The target is ferredoxin III, a bacterial member of a family of iron–sulfur electron carriers.

Target sequence: MALITGLTKGGASWTPTFVESVDHEKCIGCGRCFKSCSRKVLGPVEIEDEETDTINMKMDIVNGDACIGCAGCGVACPKKCFTFATMEA

The binder is a 122-residue nanobody, numbered sequentially along its chain rather than by an antibody scheme.

Starting sequence: QVQLVESGGGLVQAGGSLRLSCAASGSISSISTRGWYRQAPGKQRELVAVITRKGFAFYADSVEGRSTISSDNAKNTVYLQLSSLKPEDTAVYYCNAIDAYRRYHYYGEKYWGQGTQVTVSS

The predicted pose of the binder on its target:
Amino acid sequence: MALITGLTKGGASWTPTFVESVDHEKCIGCGRCFKSCSRKVLGPVEIEDEETDTINMKMDIVNGDACIGCAGCGVACPKKCFTFATMEA
Amino acid sequence: QVQLVESGGGLVQAGGSLRLSCAASGSISSISTRGWYRQAPGKQRELVAVITRKGFAFYADSVEGRSTISSDNAKNTVYLQLSSLKPEDTAVYYCNAIDAYRRYHYYGEKYWGQGTQVTVSS
């Protein structure tokens, strides 16, 4: 099966890499990925920690079907929380 | 099980305002984040606004400055106030809710309403 690919304005092929996962232990909840994603694939979730009785806000994939595979969230993330994958057509 | 029921949609003229409501019922004690998405015909569903249980609000760029998300915890209801409406805001608006995650088990159930139509005429 062929991968999902696109073309640049000049006609060169490129391969989108779609967001796959967030490492919530590395995430600091800064929201840079949310601001950078024009598709709003990412959004806040709350993480309860029963050992410390705390609640932390982190980012997660909340609308993954909107992802176009630009990997901009990886560039924006100061903690390198994201993994990405290609997709078959 | 959680049930989400939207209301407040309808037909409105460009420049007008609407307030959408989303009431939650059922096993709602675990719900953490609540929000609104919209889907126009032929387009991918997009996030509009989200509010955390702690009250932090996040907005899509397309509605920032013309929308306000808020909650009334006593009624288990989240509101989206939209103003300066444009024909481009025409869509079905869906209420969404996500359970809080637990540390080291980064998963929560996601719930969706059935949607309410918003139509903005010129």
């Amino acid at each position: 099966m062929a991968l999902i690919t696109g073309l640049t304005k000049g006609g060169a092929s490129w391969t989108p890499t779609f967001v796959e996962s967030v490492d919530h232990e590395k995430c600091i909840g800064c929201g840079r990925c949310f601001k950078s994603c024009s598709r709003k694939v990412l959004g806040p979730v709350e993480i309860e920690d029963e050992e410390t009785d705390t609640i932390n806000m982190k980012m997660d994939i909340v609308n993954g079907d909107a992802c176009i595979g630009c990997a901009g969230c990886g560039v924006a993330c100061p903690k390198k929380c994201f993994t990405f994958a290609t997709m078959e057509a | 099980q959680v049930q989400l029921v939207e209301s407040g949609g309808g037909l409105v003229q460009a420049g007008g305002s609407l307030r959408l409501s989303c009431a939650a019922s059922g096993s709602i004690s675990s719900i953490s984040t609540r929000g609104w998405y919209r889907q126009a015909p032929g387009k991918q569903r997009e996030l509009v606004a989200v509010i955390t249980r702690k009250g932090f609000a996040f907005y899509a760029d397309s509605v920032e400055g013309r929308s306000t998300i808020s909650s009334d915890n006593a009624k288990n209801t989240v509101y989206l106030q939209l103003s300066s409406l444009k024909p481009e805001d025409t869509a079905v608006y869906y209420c969404n809710a996500i359970d809080a995650y637990r540390r080291y088990h980064y998963y929560g159930e996601k719930y969706w309403g059935q949607g309410t139509q918003v139509t903005v005429s010129s």

The site centers on target strands carrying Pro44, Val45, Ile47, Ile55, Met57 and Met59, beside helical Phe34. Acidic residues, including Glu25, Glu46, Glu48, Asp49, Glu50 and Asp60, run through and around it. Nothing here has been tested at the bench: structures and binding effects alike are computed. Each variant is compared with the parent, the best design so far.

## Variant 1

Problem: What happens with the nanobody substitutions Phe58→Trp in CDR2 and Tyr104→Asn in CDR3?

Solution: The pair is predicted to be severely damaging, leaving no reliable pose. In the parent, Phe58 lies against the target's Phe34, Pro44, Met57 and Met59, while Tyr104 rests on Glu25. Tryptophan may crowd that hydrophobic patch and asparagine offers less surface, but their effects cannot be separated.

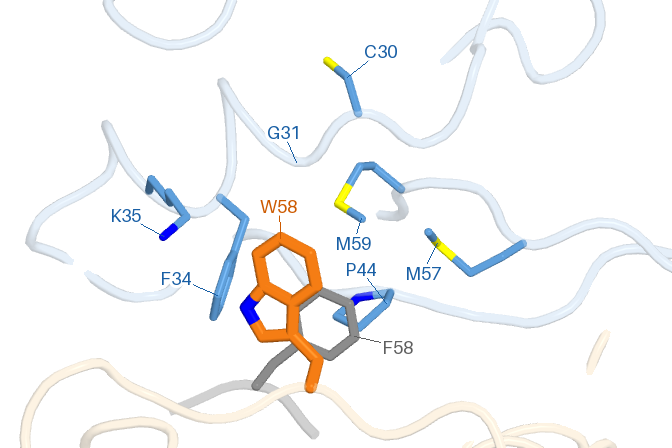
Phe58→Trp near target Phe34, Pro44, Met57 and Met59, with the old side chain gray, the new one orange and target residues blue. Dashes in these pictures mark polar contacts in a single prediction; the text counts only contacts that most of the models share.

## Variant 2

Problem: How does the nanobody fare with Arg53→Lys in CDR2 and Tyr101→Gln in CDR3?

Solution: The calculation strongly disfavors them and finds no convincing complex. The parent's Arg53 forms salt bridges with target Glu46 and Glu48; Tyr101 covers Val45 and Ile47 and hydrogen-bonds to Asp60. Lysine keeps the charge with shorter reach, and glutamine gives up the ring. Either could matter.

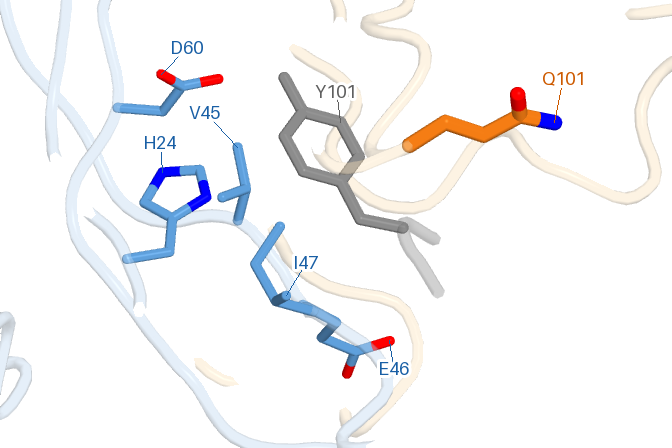
Tyr101→Gln with target His24, Val45, Glu46, Ile47 and Asp60.

## Variant 3

Problem: What does Glu109→Pro do in CDR3?

Solution: It is computed to be highly unfavorable, and the pose becomes uncertain. Glu109 has no consistent contact with the target, so contacts do not explain this. Proline restricts the backbone and may distort the loop.

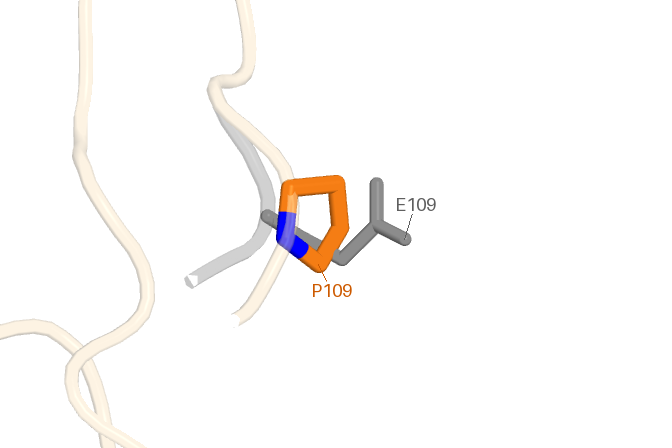
Glu109→Pro laid onto the parent's pose, with no target residue near enough to draw.

## Variant 4

Problem: What follows from Lys110→Met, late in CDR3?

Solution: The modelled interaction gets much weaker, with no dependable placement. Lys110 only grazes target Ile61, too little to account for the result. Its positive charge may be useful near this acidic surface.

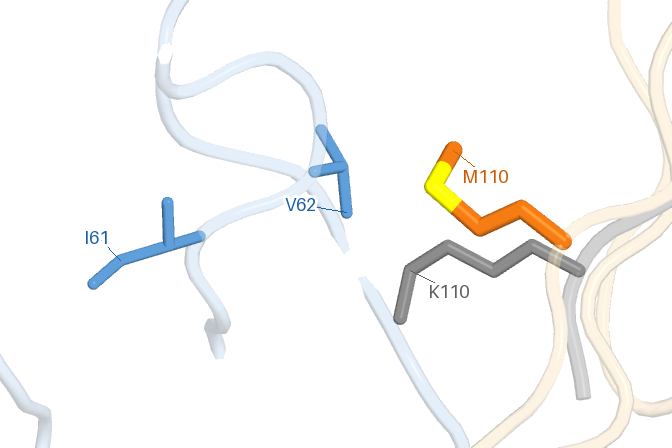
Lys110→Met laid onto the parent's pose, near target Ile61 and Val62.

## Variant 5

Problem: How do Lys54→His and Tyr59→Phe affect CDR2?

Solution: Together they are predicted to be very damaging, and no clear pose emerges. The parent's Lys54 makes a backbone hydrogen bond to target Glu46 and leans on Ile55; Tyr59 just brushes Phe34 and Lys40. Losing a flexible cation, a hydroxyl, or both could be responsible.

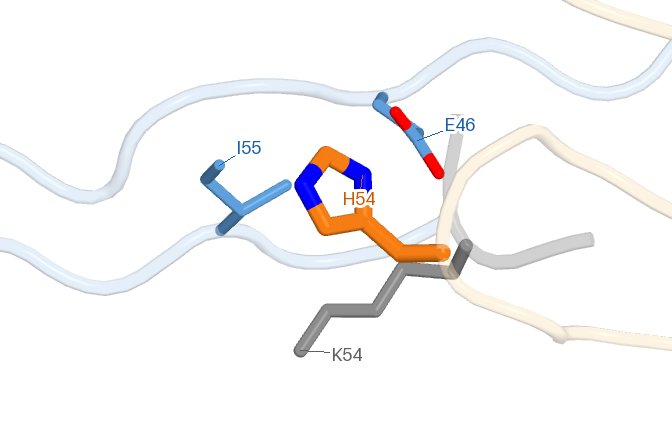
Lys54→His beside target Glu46 and Ile55.

## Variant 6

Problem: What is the effect of Tyr101→Leu alone in CDR3?

Solution: Leucine is heavily disfavored by the calculation, which cannot place the nanobody reliably. Tyr101 pairs its backbone with those of target Glu46 and Glu48, while its side chain meets Val45, Ile47 and Asp60. Leucine is hydrophobic but cannot hydrogen-bond to Asp60 through its side chain. Given variant 2 as well, the position probably needs a broad ring with a polar tip.

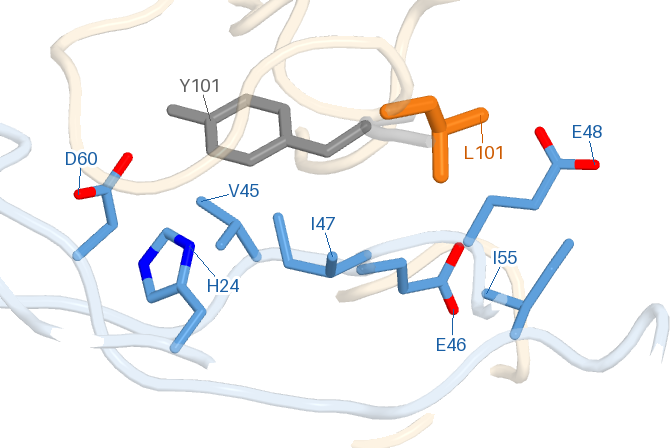
Tyr101→Leu among target Val45, Glu46, Ile47, Glu48 and Asp60.

## Variant 7

Problem: What comes of Ser32→Gly in CDR1?

Solution: The substitution is computed to be favorable, and this variant becomes the parent. Ser32 presses against target Glu46, whereas glycine hardly reaches it. The nanobody's Arg53 and Ala100 now pack against that glutamate, suggesting that removing the side chain lets its neighbors settle closer.

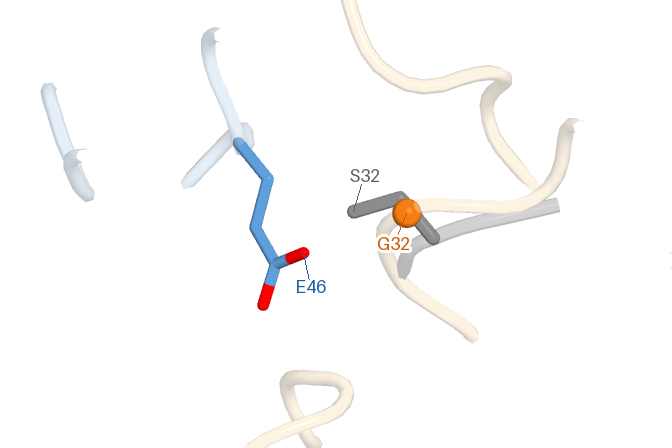
Ser32→Gly next to target Glu46.

## Variant 8

Problem: What results from Tyr59→Trp in CDR2 with Tyr104→Ala in CDR3?

Solution: The modelled interaction weakens sharply, and no trustworthy pose remains. Tyr59 only skims target Phe34 and Lys40, and tryptophan adds bulk there. Alanine removes the ring that rests on Glu25. Variant 1 also loses that ring, but neither variant isolates its role.

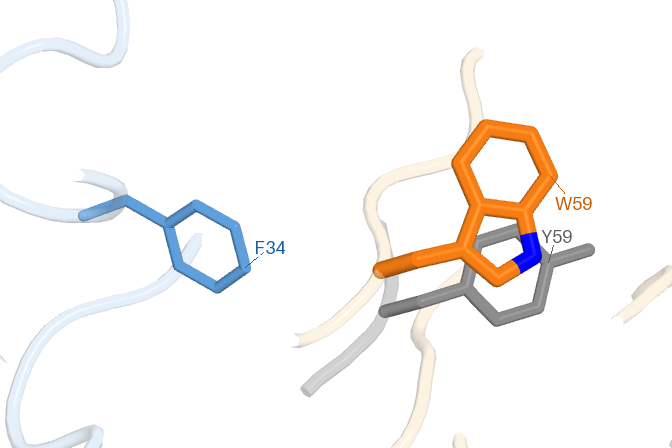
Tyr59→Trp near target Phe34.

## Variant 9

Problem: How does CDR3 respond to Arg103→Val and Tyr106→Asn?

Solution: This combination is computed to be very unfavorable, without a well-defined complex. In the parent, Arg103 forms salt bridges with target Glu25 and Asp49, and Tyr106 contacts His24 and Ile47 while hydrogen-bonding to Glu25. Valine has no charge and asparagine no ring, so both may loosen the hold around Glu25.

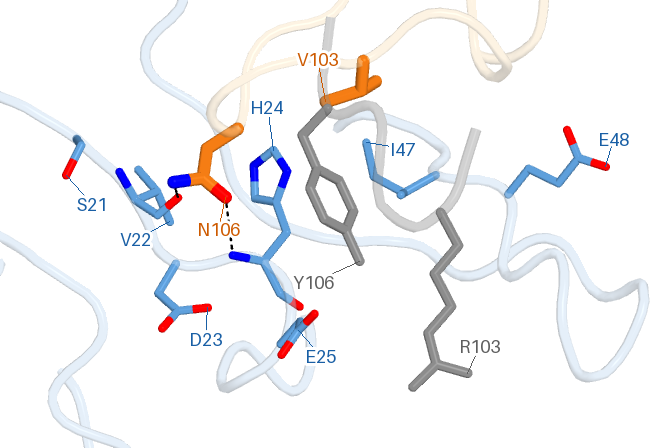
Tyr106→Asn and Arg103→Val near target His24, Glu25, Ile47 and Glu48.

## Variant 10

Problem: What about Arg102→Ser and Arg103→Tyr, adjacent in CDR3?

Solution: The calculation disfavors them by a wide margin and settles on no credible pose. The parent's Arg102 pairs with target Glu50, and Arg103 with Glu25 and Asp49. Neutral replacements cannot make those salt bridges, a plausible cost against so acidic a surface.

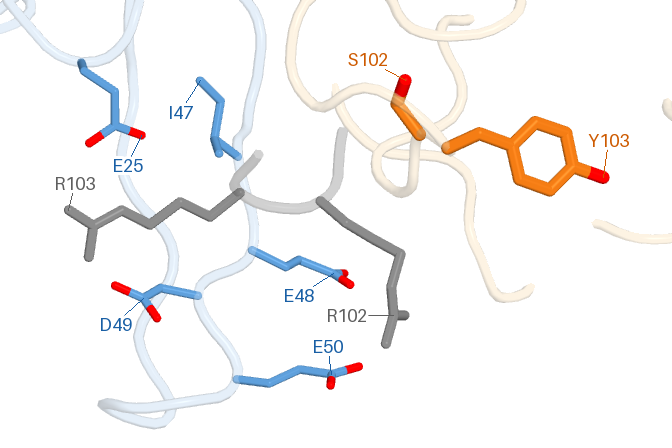
Arg103→Tyr and Arg102→Ser laid onto the parent's pose, near target Glu25, Asp49 and Glu50.

## Variant 11

Problem: What happens when Gly32→Ser in CDR1 accompanies Tyr106→Pro in CDR3?

Solution: The predicted damage is large, and the placement becomes doubtful. Gly32 scarcely meets target Glu46, while Tyr106 engages His24, Glu25 and Ile47. Serine undoes the earlier gain, but the starting design holds a pose with it. Suspicion therefore falls on proline, which removes the ring and hydroxyl and constrains the loop.

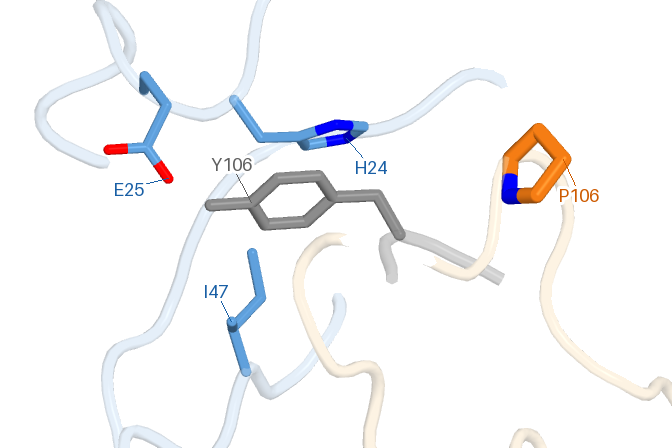
Tyr106→Pro laid onto the parent's pose, beside target His24, Glu25 and Ile47.

## Variant 12

Problem: How does the design fare with Phe56→Met in CDR2 and Ala100→Leu in CDR3?

Solution: The pair is predicted to be advantageous, and both substitutions pass into the new parent. Phe56 has no stable target contact, but Met56 reaches Met57. Ala100 touches target Glu46 and Glu48; Leu100 touches Glu46 and Ile55. The nanobody's Thr33 gains packing on Pro44 and Glu46 and a hydrogen bond to the Pro44 backbone, while Arg53 loses its salt bridges. Better nonpolar fit may outweigh that loss, though neither substitution can be credited alone.

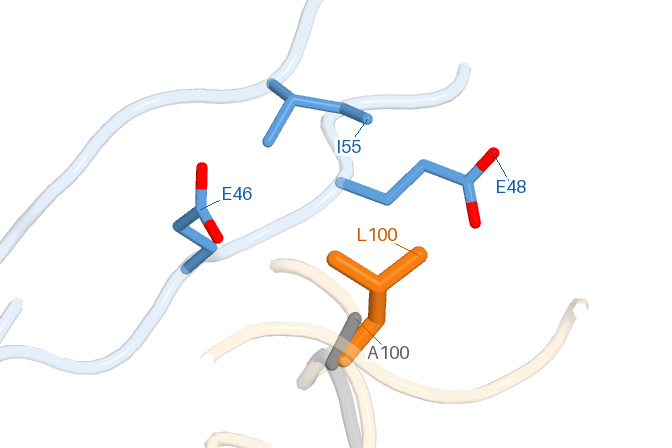
Ala100→Leu with target Glu46, Glu48 and Ile55.

## Variant 13

Problem: What does Arg103→Asn do by itself in CDR3?

Solution: The modelled interaction gets weaker. Arginine's salt bridges to target Glu25 and Asp49 and its backbone bond with Glu48 give way to glancing contacts with Ile47, Glu48 and Glu50. The nanobody's Tyr104 gains packing on His24 and Ile47, but Arg102 loses its bridge to Glu50, and Tyr106 its His24 contact and hydrogen bond to Glu25. A long cation at 103 seems to steady its neighbors too.

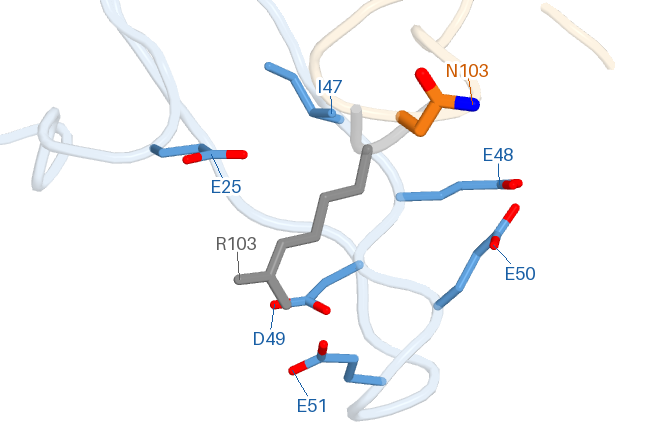
Arg103→Asn among target Glu25, Ile47, Glu48, Asp49 and Glu50.

## Variant 14

Problem: What follows from Phe58→Tyr in CDR2 and Ile98→Ser in CDR3?

Solution: They are computed to be strongly unfavorable, leaving the binding mode unresolved. Phe58 occupies the target patch around Phe34 and Met57, and Ile98 lies against Val45. Both substitutions bring hydroxyls to nonpolar contacts, where they may lack partners; the share of each is unknown.

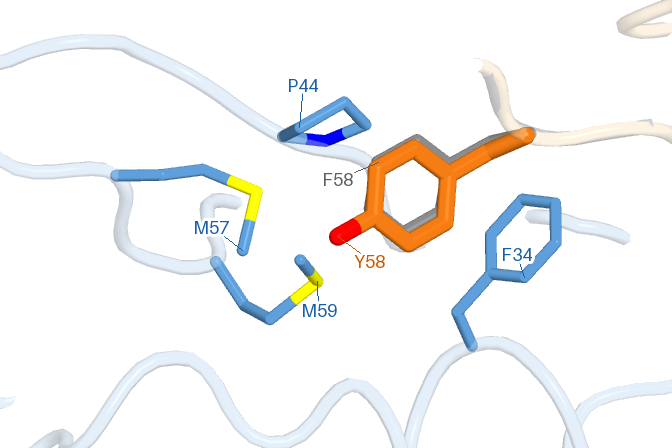
Phe58→Tyr laid onto the parent's pose, against target Phe34, Pro44, Met57 and Met59.

## Variant 15

Problem: What is the effect of Lys110→Leu in CDR3?

Solution: Leucine is disfavored by the calculation. Lysine lightly touches target Ile61 and Val62, and leucine keeps no lasting contact. Such small changes explain little, but this and variant 4 both remove a positive charge, which may matter at longer range.

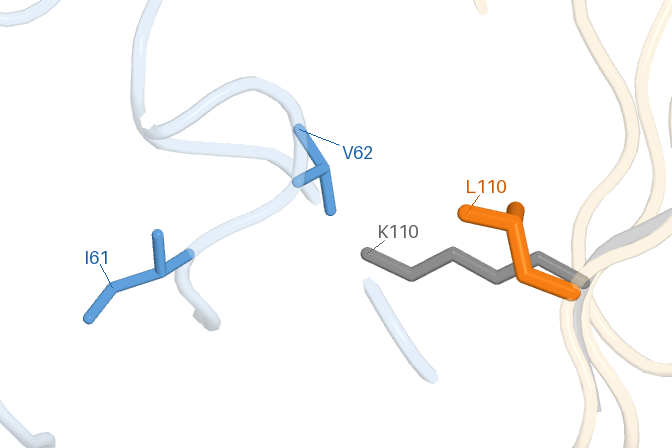
Lys110→Leu near target Ile61 and Val62.

## Variant 16

Problem: What comes of Val50→Leu in CDR2?

Solution: It is predicted to be tolerated, with no clear gain, so the parent stays. Both side chains rest on target Pro44. The nanobody's Tyr37 and Gln44 gain hydrogen bonds to the backbones of Val62 and Asp65, its Leu47 shifts from Phe34 to Lys40, and its Thr33 loses packing on Val45 and Glu46. These changes appear to cancel.

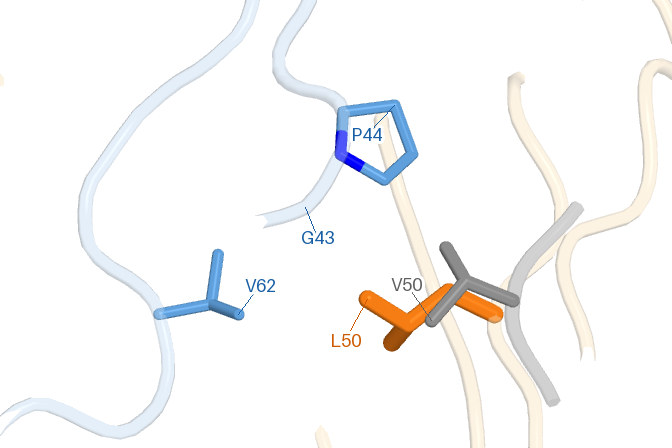
Val50→Leu with target Gly43, Pro44 and Val62.

## Variant 17

Problem: How does CDR3 respond to Leu100→Pro?

Solution: Proline is predicted to be highly damaging, and no secure pose is found. Leu100 packs against target Glu46 and Ile55, but lost bulk is an unlikely full explanation, since alanine supports a pose in earlier parents. Proline may instead disturb the backbone pairing of neighboring Tyr101.

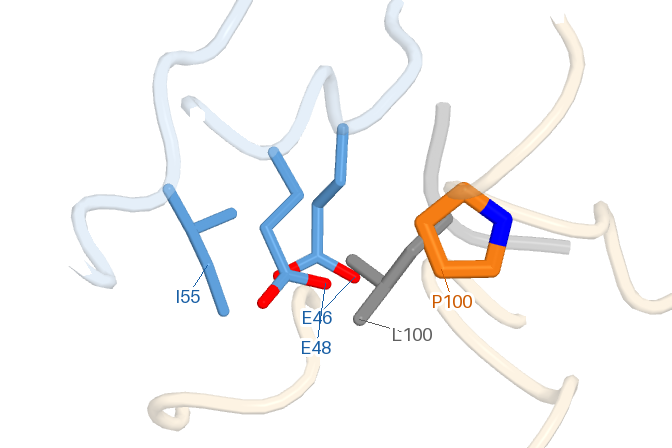
Leu100→Pro near target Glu46, Glu48 and Ile55.

## Variant 18

Problem: What happens with Leu100→Met in CDR3?

Solution: The modelled interaction is essentially unchanged, and leucine is retained. Methionine keeps the contacts with target Glu46 and Ile55 and adds Glu48, while the nanobody's Thr33 loses its packing on Glu46. Either nonpolar chain seems to fill this space adequately.

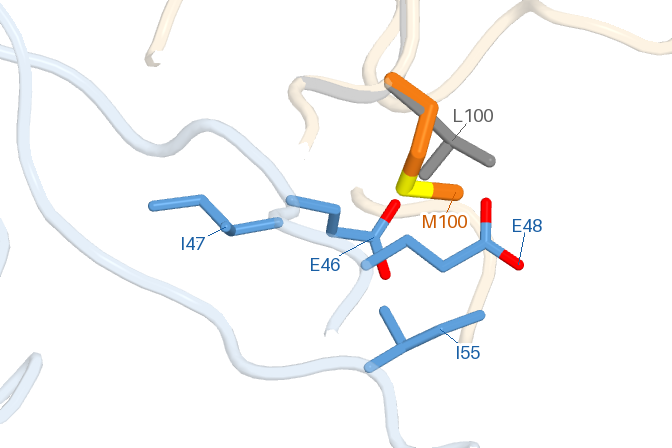
Leu100→Met with target Glu46, Ile47, Glu48 and Ile55.

## What the target wants

The best design is variant 12, carrying Ser32→Gly, Phe56→Met and Ala100→Leu. Its interface is confidently modelled, and the calculation favors it far above the start.

Final sequence: QVQLVESGGGLVQAGGSLRLSCAASGSISSIGTRGWYRQAPGKQRELVAVITRKGMAFYADSVEGRSTISSDNAKNTVYLQLSSLKPEDTAVYYCNAIDLYRRYHYYGEKYWGQGTQVTVSS

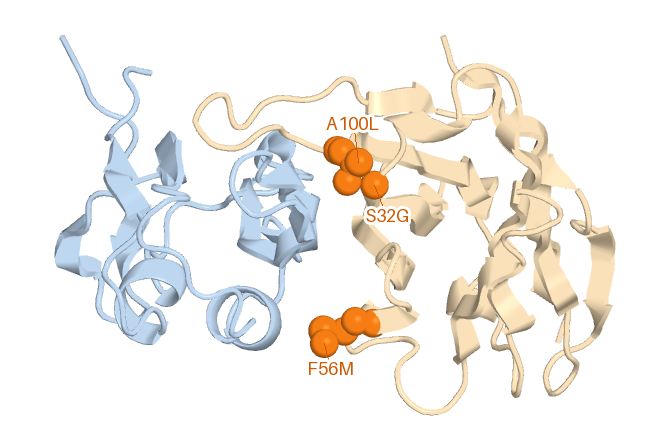
The final complex, with the target pale blue, the nanobody pale orange and side chains that differ from the start as orange spheres.

The predictions favor a CDR3 that pairs its backbone with the target strand at Glu46 and Glu48, with tyrosine at 101 spanning Val45, Ile47 and Asp60, and arginine at 103 bridging Glu25 and Asp49. Nanobody Arg102, Tyr104 and Tyr106 complete this acidic edge, while Phe58 and Ile98 cover hydrophobic surface. The evidence for keeping these supporting residues comes only from paired substitutions.

Around target Glu46, Ile55 and Met57, the calculation prefers glycine at nanobody position 32, and methionine at 56 together with leucine or methionine at 100. Position 50 accepts valine or leucine against Pro44. The predictions argue against proline in CDR3, replacing Lys110 with a nonpolar residue, and stripping the rings or positive charges that CDR3 presents to the target.